Side-chain substitutions in a nanobody against a bacterial Nudix hydrolase domain-containing protein

The site on this bacterial Nudix hydrolase domain-containing protein sets charged side chains beside nonpolar ones, across strands, loops and the end of a helix. A binder has to cover the nonpolar surface while compensating any charges it shields from water. All complexes described here were modeled, and the binding outcomes were predictions drawn from them, not measurements.

Target sequence: MSESLYTHAGGIVIRFEDKRPQYLLVRSSTDMSCWIFPKGHIKPGESPEMAALREVREETGIIAEILSILCESNFAKETERVRVLYFVMRYRESGDALEDREVKWCGYEEAIATLSFDDAREILRKANAFFRSSL

Starting nanobody: EVQLVESGGGTVQPGGSLRLSCEVSGTGFRPFYMGWDRQAPGKQRELVATIFQESITTYADSVKGRFAISRDKDKNTVYLEMNNLKPEDTAVYYCDVLAIDLVLEEYDESWGQGTQVTVSS

In silico complex, binder last:
Amino acid sequence: MSESLYTHAGGIVIRFEDKRPQYLLVRSSTDMSCWIFPKGHIKPGESPEMAALREVREETGIIAEILSILCESNFAKETERVRVLYFVMRYRESGDALEDREVKWCGYEEAIATLSFDDAREILRKANAFFRSSL
Amino acid sequence: EVQLVESGGGTVQPGGSLRLSCEVSGTGFRPFYMGWDRQAPGKQRELVATIFQESITTYADSVKGRFAISRDKDKNTVYLEMNNLKPEDTAVYYCDVLAIDLVLEEYDESWGQGTQVTVSS
Repeated sequence: MSESLYTHAGGIVIRFEDKRPQYLLVRSSTDMSCWIFPKGHIKPGESPEMAALREVREETGIIAEILSILCESNFAKETERVRVLYFVMRYRESGDALEDREVKWCGYEEAIATLSFDDAREILRKANAFFRSSL
Repeated sequence: EVQLVESGGGTVQPGGSLRLSCEVSGTGFRPFYMGWDRQAPGKQRELVATIFQESITTYADSVKGRFAISRDKDKNTVYLEMNNLKPEDTAVYYCDVLAIDLVLEEYDESWGQGTQVTVSS
């Protein structure tokens, strides 16, 4: 079994408003009191890139463009190992969501306060710093 | 604010070549994403080619092998070399730039005014 195999893929979708980044958050489908990044299972025959874009579109209605791989997040959930590959994405346009989940766009400070889990907050910190590391 | 100066459009015959340029300026801003969109009459605007940071490039399937994007870091200029042009490449091409001012922690999202590329006999 390859350690690089991912079960899930997700997106840190960024748009810019008033010269500041805003991040796309969505309610968790398993605990609607929680805010998370959009993510979901990679389907058979689907690349992680395709899965991330599809899950972002289906869960939020947002059509995005992948800029880069960002990081992975691994954890156990019940009897399953969950290995998520996250991508930094640029907002392009809004379309129709397939799921009825609450979404919101948050500036960095609001997103830090809104996200429900420490590992998601660490992922956000990496995304926020992402463009500075390339310079 | 970031300022963009586009050039290189024009009319060519099928099979011809053009090179688009977009020079990016702005005190304190550093481009980290540069690229080209295009929009033909009555069509949706589509992504053509991008260069992220200094080396990560993407291309629309319709242009792979024919178009090449590159950047000159010293001049903050992005180029689109368009070869073997086809009538379906006829469109207005827009420079697309994201830049950051690290001191102010401000982002600038800029689009060029557009330059016409026409491929006709």

Residues were numbered sequentially along each chain, not by an antibody scheme. All substitutions were in the binder, and each design was made from and compared with the best design so far.

The first design, Tyr33Trp/Leu98Val/Tyr107Val, gave a large predicted loss. Originally, binder Tyr33 hydrogen-bonded to target Glu65 and Arg90, binder Leu98 touched target Phe16 and Arg90, and binder Tyr107 lay against target Phe16, Lys19, Pro21 and Phe131. The smaller valines may have left this surface poorly covered, but the variant could not be placed reliably.

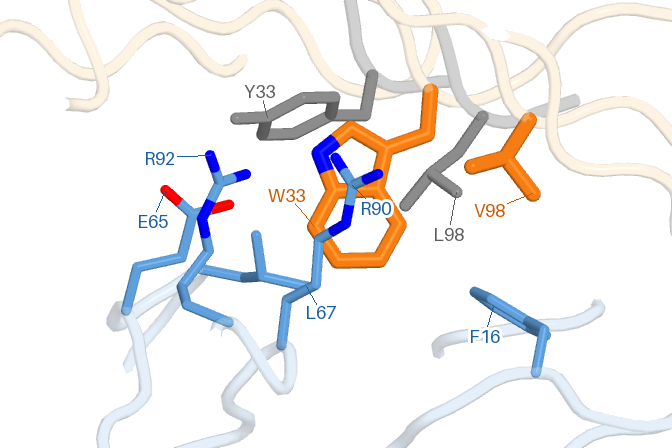
Tyr33Trp/Leu98Val, with old side chains gray, new ones orange, and target residues, including Phe16, Glu65 and Arg90, blue. Here and below, any dashes link polar atoms that lie close in one sampled model; the text counts only contacts that most of the models share.

Phe32Tyr/Phe52Leu was also far less likely to bind, by the model. Binder Phe32 in CDR1 had rested on target Phe131, and binder Phe52 in CDR2 on target Leu67, Ser68, Phe130 and Phe131. No dependable complex emerged to show which change to this largely nonpolar patch mattered.

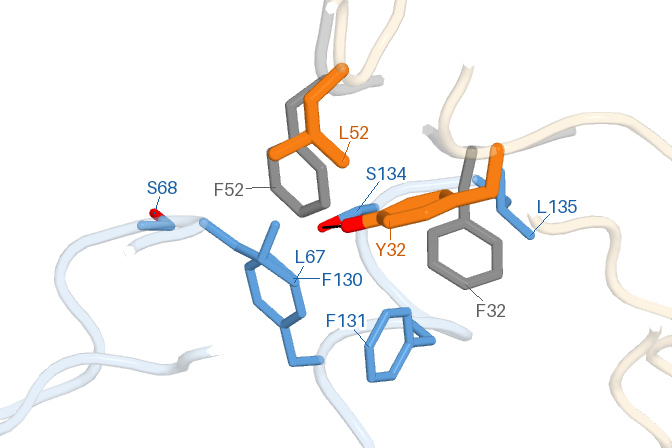
Phe32Tyr/Phe52Leu beside target Leu67, Phe130 and Phe131.

Phe32Val/Phe52Tyr/Leu98Gln brought a large predicted loss. It removed a ring from target Phe131, added a hydroxyl near target Leu67 and Phe130, and put an amide where leucine had met target Phe16. Poorer nonpolar packing was plausible, although the binding geometry remained uncertain.

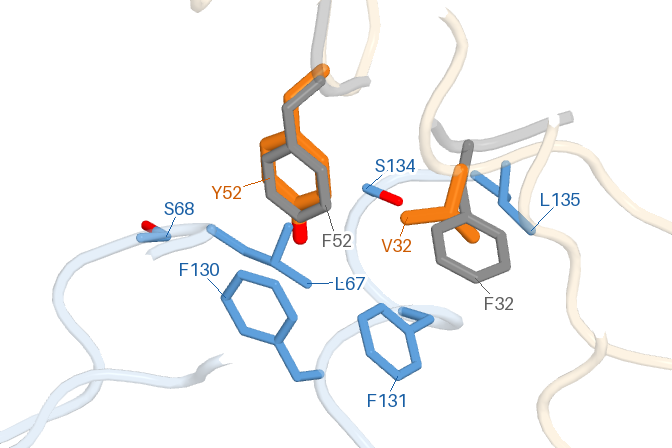
Phe32Val/Phe52Tyr overlaid on the earlier pose, near target Leu67, Phe130 and Phe131.

Gln53Lys/Leu102Arg produced a predicted gain and was carried forward. Binder Gln53 had simply touched target Ser134, whereas the lysine hydrogen-bonded to target Ser133 and the backbones of Phe130 and Ser133. In CDR3, binder Leu102 had leaned on target Arg132 and Leu135; the arginine kept the Leu135 contact and bonded to its backbone. Long hydrogen-bond donors appeared to suit the exposed backbone at the target's C-terminal end.

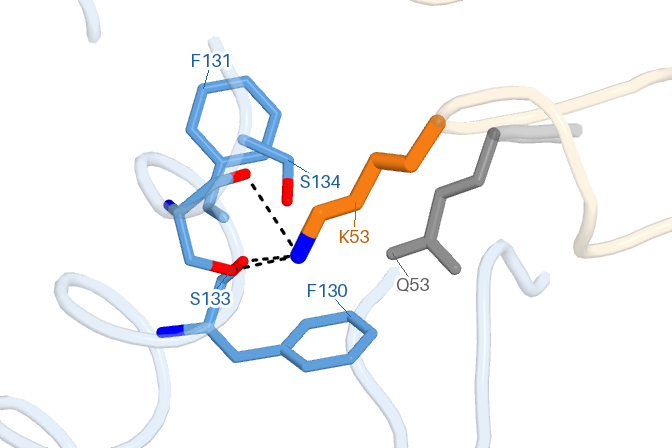
Gln53Lys beside target Phe130, Ser133 and Ser134.

Tyr33Phe/Phe52Tyr made binding much less likely in the model. Without its hydroxyl, binder residue 33 lost target Glu65 and Arg90, retaining only Leu67. Binder Tyr52 bonded to the target Phe130 backbone while binder Lys53 lost that bond, suggesting competition. The salt bridge from binder Asp96 to target Arg92 also disappeared.

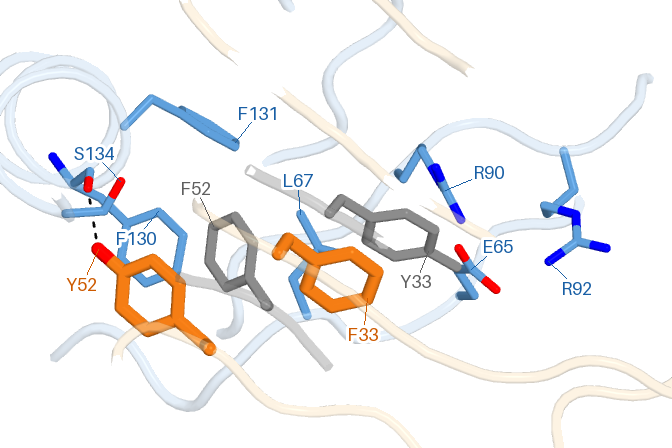
Tyr33Phe/Phe52Tyr with target Glu65, Leu67, Arg90 and Phe130.

Phe52Val/Ile100Val/Tyr107Trp yielded a predicted gain and became the best design so far. Binder Val52 retained only target Phe130, and binder Val100 still met target Leu135. Binder Trp107 gave up packing against target Lys19 and Pro21 but kept Phe16, Phe131 and the backbone hydrogen bond with Lys19. The broader indole may have fitted the two phenylalanines better, though the contacts did not clearly explain the gain.

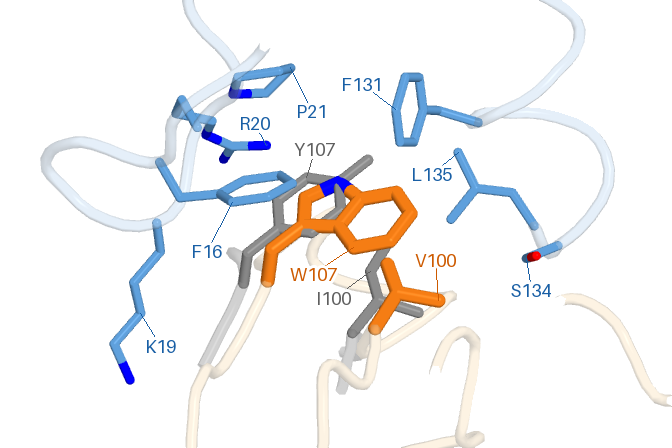
Ile100Val/Tyr107Trp with target Phe16, Lys19, Phe131 and Leu135.

Tyr33Phe/Val100Thr led to a large predicted loss. Binder Phe33 preserved the ring's packing but could not hydrogen-bond to target Glu65, while binder Thr100 left target Leu135 and only grazed Ser134. Covering a carboxylate without a donor may have been costly, as may the lost nonpolar contact.

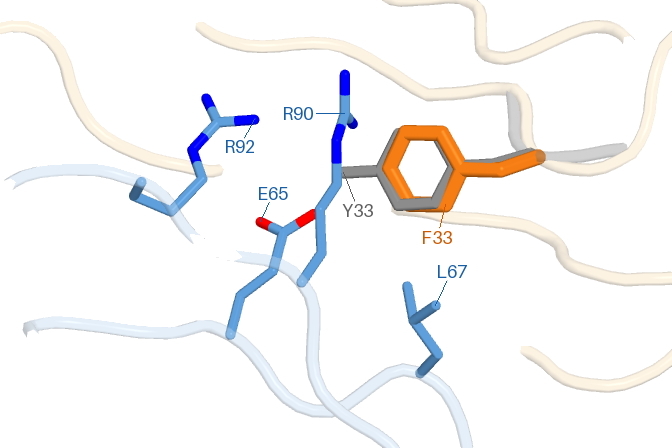
Tyr33Phe among target Glu65, Leu67 and Arg90.

With Val52Arg/Asp101Val/Glu109Asp, predicted binding fell steeply. Binder Val52 had touched target Phe130, binder Asp101 had scarcely reached target Leu135, and binder Glu109 had lain on target Phe16 while pairing with Arg90. A bulky cation or a shortened acid could have disturbed these contacts, but the model settled on no trustworthy arrangement.

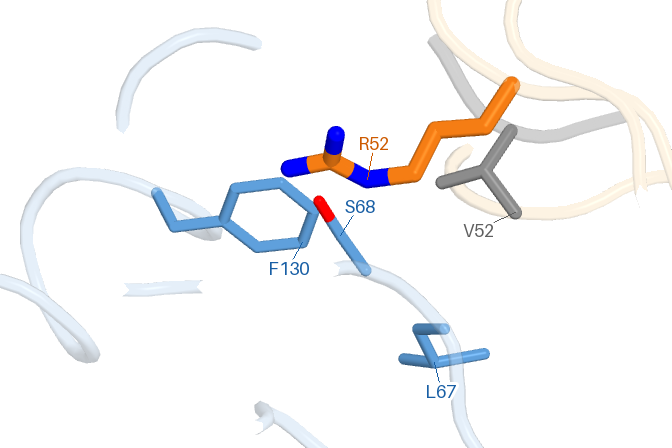
Val52Arg overlaid on the earlier pose, near target Leu67, Ser68 and Phe130.

Tyr33Phe/Glu109Ile was far less likely to bind, by the model. Binder Phe33 lost target Glu65, and binder Ile109 kept target Phe16 but forfeited the salt bridge to Arg90. Nonpolar contact apparently could not replace the polar partners of these charges.

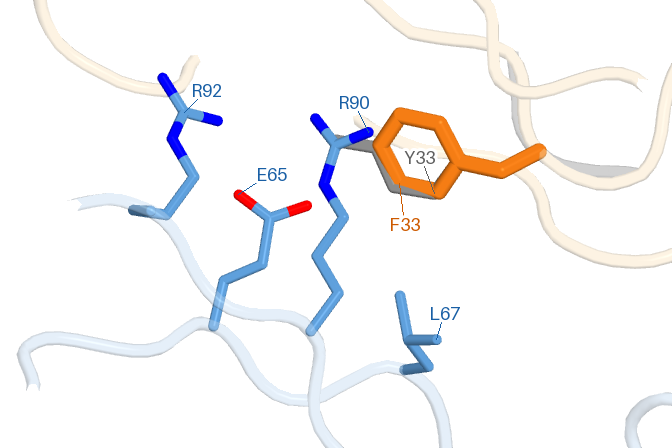
Tyr33Phe beside target Glu65, Leu67, Arg90 and Arg92.

Arg102Asp/Glu109Asp resulted in a predicted loss. Binder Arg102 had touched target Ser134 and Leu135, whereas aspartate there found no lasting partner. Binder Asp109 still paired with target Arg90 but, being a methylene shorter, presumably could not also reach Phe16.

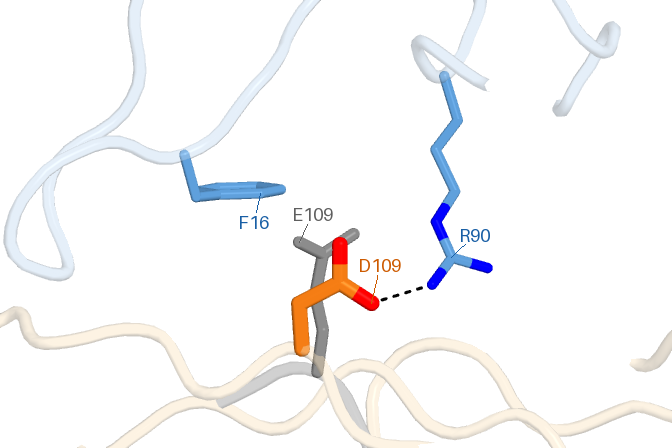
Glu109Asp with target Phe16 and Arg90.

For Asp96Tyr/Glu109Tyr, the predicted loss was large. Binder Asp96 had formed salt bridges with target Arg90 and Arg92, and binder Glu109 with Arg90. Both tyrosines lay against target Arg90, but neither could offset its positive charge, a likely reason for the loss.

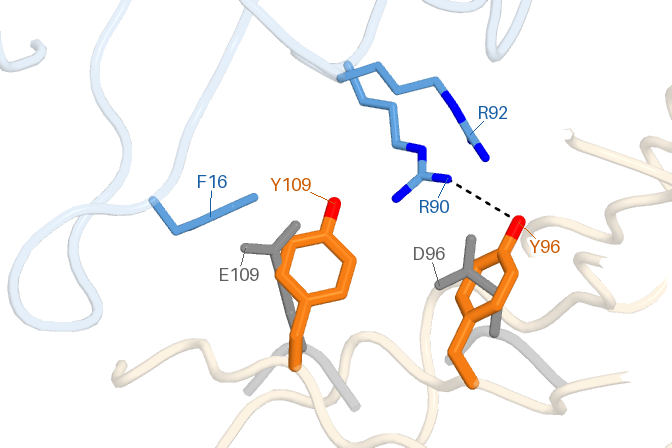
Asp96Tyr/Glu109Tyr near target Phe16, Arg90 and Arg92.

Thr57Ile/Glu106Leu was more likely to bind, by the model, and both substitutions were kept. Binder residue 57 made no persistent target contact in either form. Binder Glu106 had touched target Lys19, and the leucine reached Arg20 too, perhaps suiting the aliphatic stems of those side chains. Binder Arg102 also gained hydrogen bonds to the backbones of target Phe131 and Arg132, so the benefit may have been partly indirect.

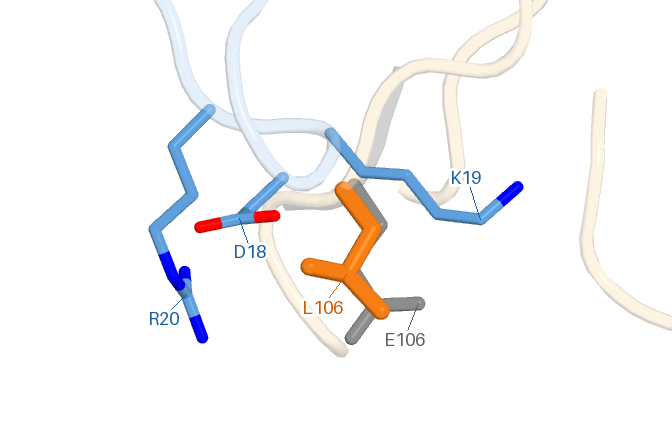
Glu106Leu beside target Asp18, Lys19 and Arg20.

Phe32Tyr/Asp96Thr gave a large predicted loss. Binder Tyr32 preserved the contacts with target Phe130 and Phe131, but binder Thr96 engaged neither target Arg90 nor Arg92. The missing salt bridges were the more evident explanation, although the added hydroxyl at position 32 was not tested alone.

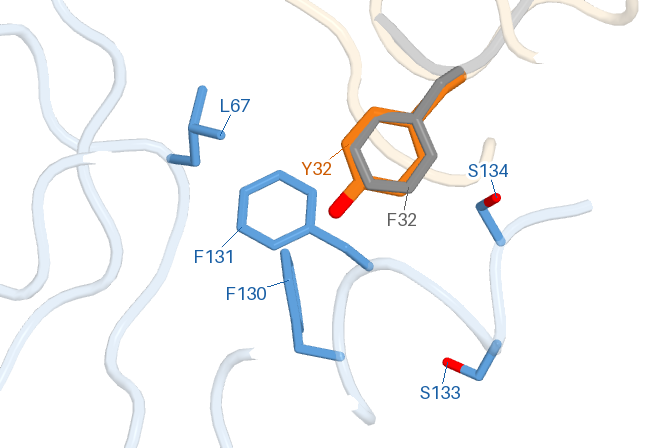
Phe32Tyr near target Leu67, Phe130 and Phe131.

Phe32Leu/Asp96Asn likewise made modeled binding far less likely. Binder Leu32 kept target Phe131 but exchanged Phe130 for Ser134. Binder Asn96, similar to aspartate in shape but neutral, offered a hydrogen bond to target Arg90 in place of the salt bridges, again suggesting that charge mattered.

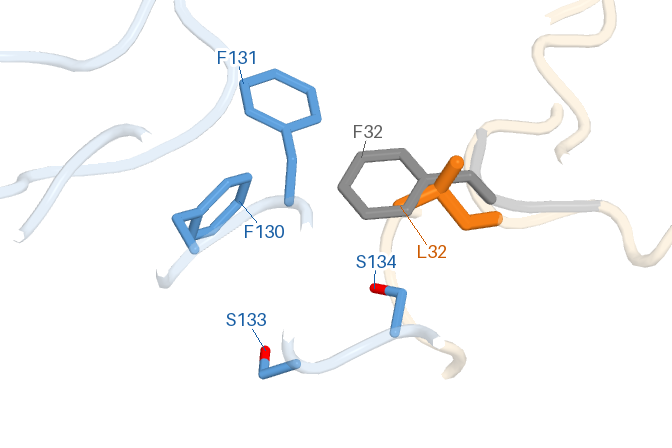
Phe32Leu with target Phe130, Phe131 and Ser134.

Arg102Lys/Glu109Asp produced a large predicted loss despite conserving both charges. Binder Lys102 touched target Ser134 but lacked arginine's bonds to the Phe131 and Arg132 backbones. Binder Asp109 again held target Arg90 and lost Phe16. Reach and hydrogen-bond geometry thus seemed to matter as well as charge.

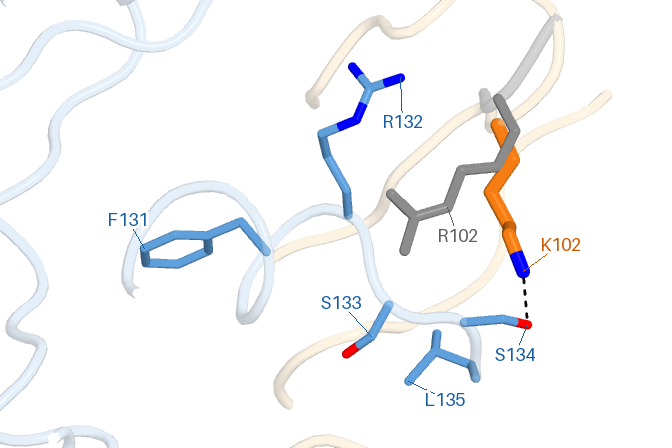
Arg102Lys beside target Phe131, Arg132 and Ser134.

Arg102Tyr/Leu104Phe left predicted binding about the same and was not adopted. Binder Tyr102 kept the bond to the target Phe131 backbone, bonded to Ser134 and lay against Arg132 and Leu135. Binder Leu104 had only brushed target Arg20, to which the phenylalanine made a backbone hydrogen bond. These contacts may have compensated for the arginine's removal.

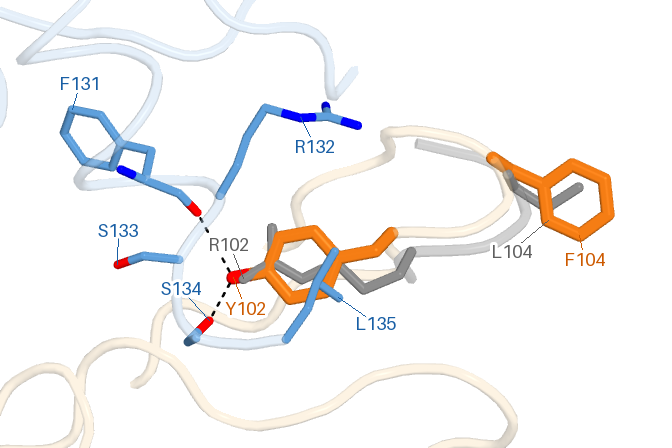
Arg102Tyr/Leu104Phe with target Phe131, Arg132, Ser134 and Leu135.

Asp96Glu/Glu109Trp was less likely to bind, by the model. Binder Glu96 maintained the salt bridges to target Arg90 and Arg92, while binder Trp109 merely rested on Arg90 and lost target Phe16. That pointed toward position 109, although binder Arg102 also lost its bond to target Phe131.

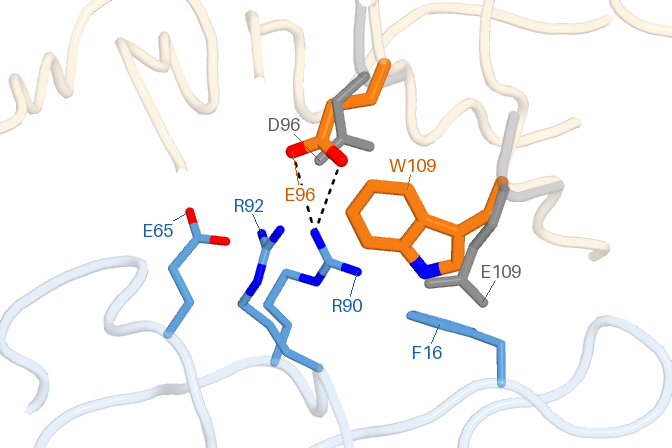
Asp96Glu/Glu109Trp among target Phe16, Glu65, Arg90 and Arg92.

The best design overall carried Phe52Val/Gln53Lys/Thr57Ile/Ile100Val/Leu102Arg/Glu106Leu/Tyr107Trp. Its interface was modeled with confidence, and it was predicted to be far more likely to bind than the starting nanobody.

Final sequence: EVQLVESGGGTVQPGGSLRLSCEVSGTGFRPFYMGWDRQAPGKQRELVATIVKESIITYADSVKGRFAISRDKDKNTVYLEMNNLKPEDTAVYYCDVLAVDRVLELWDESWGQGTQVTVSS

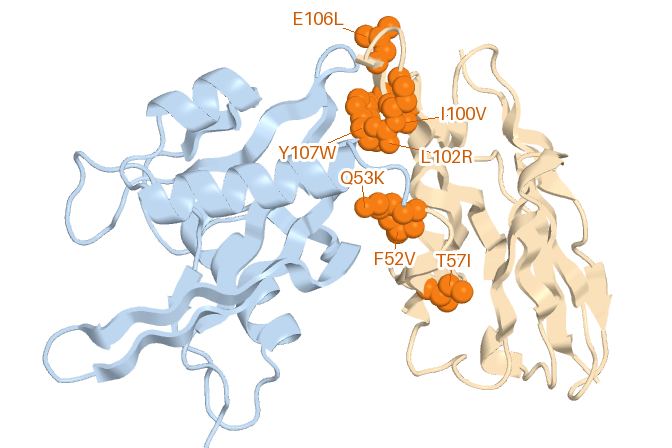
The final complex, with the target pale blue, the binder pale orange and side chains that differ from the start as orange spheres.

Because substitutions always came in groups, preferences at single positions remained inferences. The predictions favored acids facing target Arg90 and Arg92, supplied by binder Asp37, Asp96 and Glu109, the last long enough to touch target Phe16 too. They favored binder Tyr33 as a donor to target Glu65, and nonpolar cover for target Phe16, Phe130 and Phe131 from binder Phe32, Ile56, Leu98 and Trp107, with valine sufficient at position 52. At the edges, they favored binder Leu106 against target Lys19 and Arg20, and long donors, binder Lys53 and Arg102 (or possibly Tyr102), reaching the target's C-terminal backbone. The changes to avoid, by the model, were removing the binder's hydroxyl at 33, replacing its phenylalanine at 32, neutralizing 96, shortening or neutralizing 109, and placing aspartate or lysine at 102.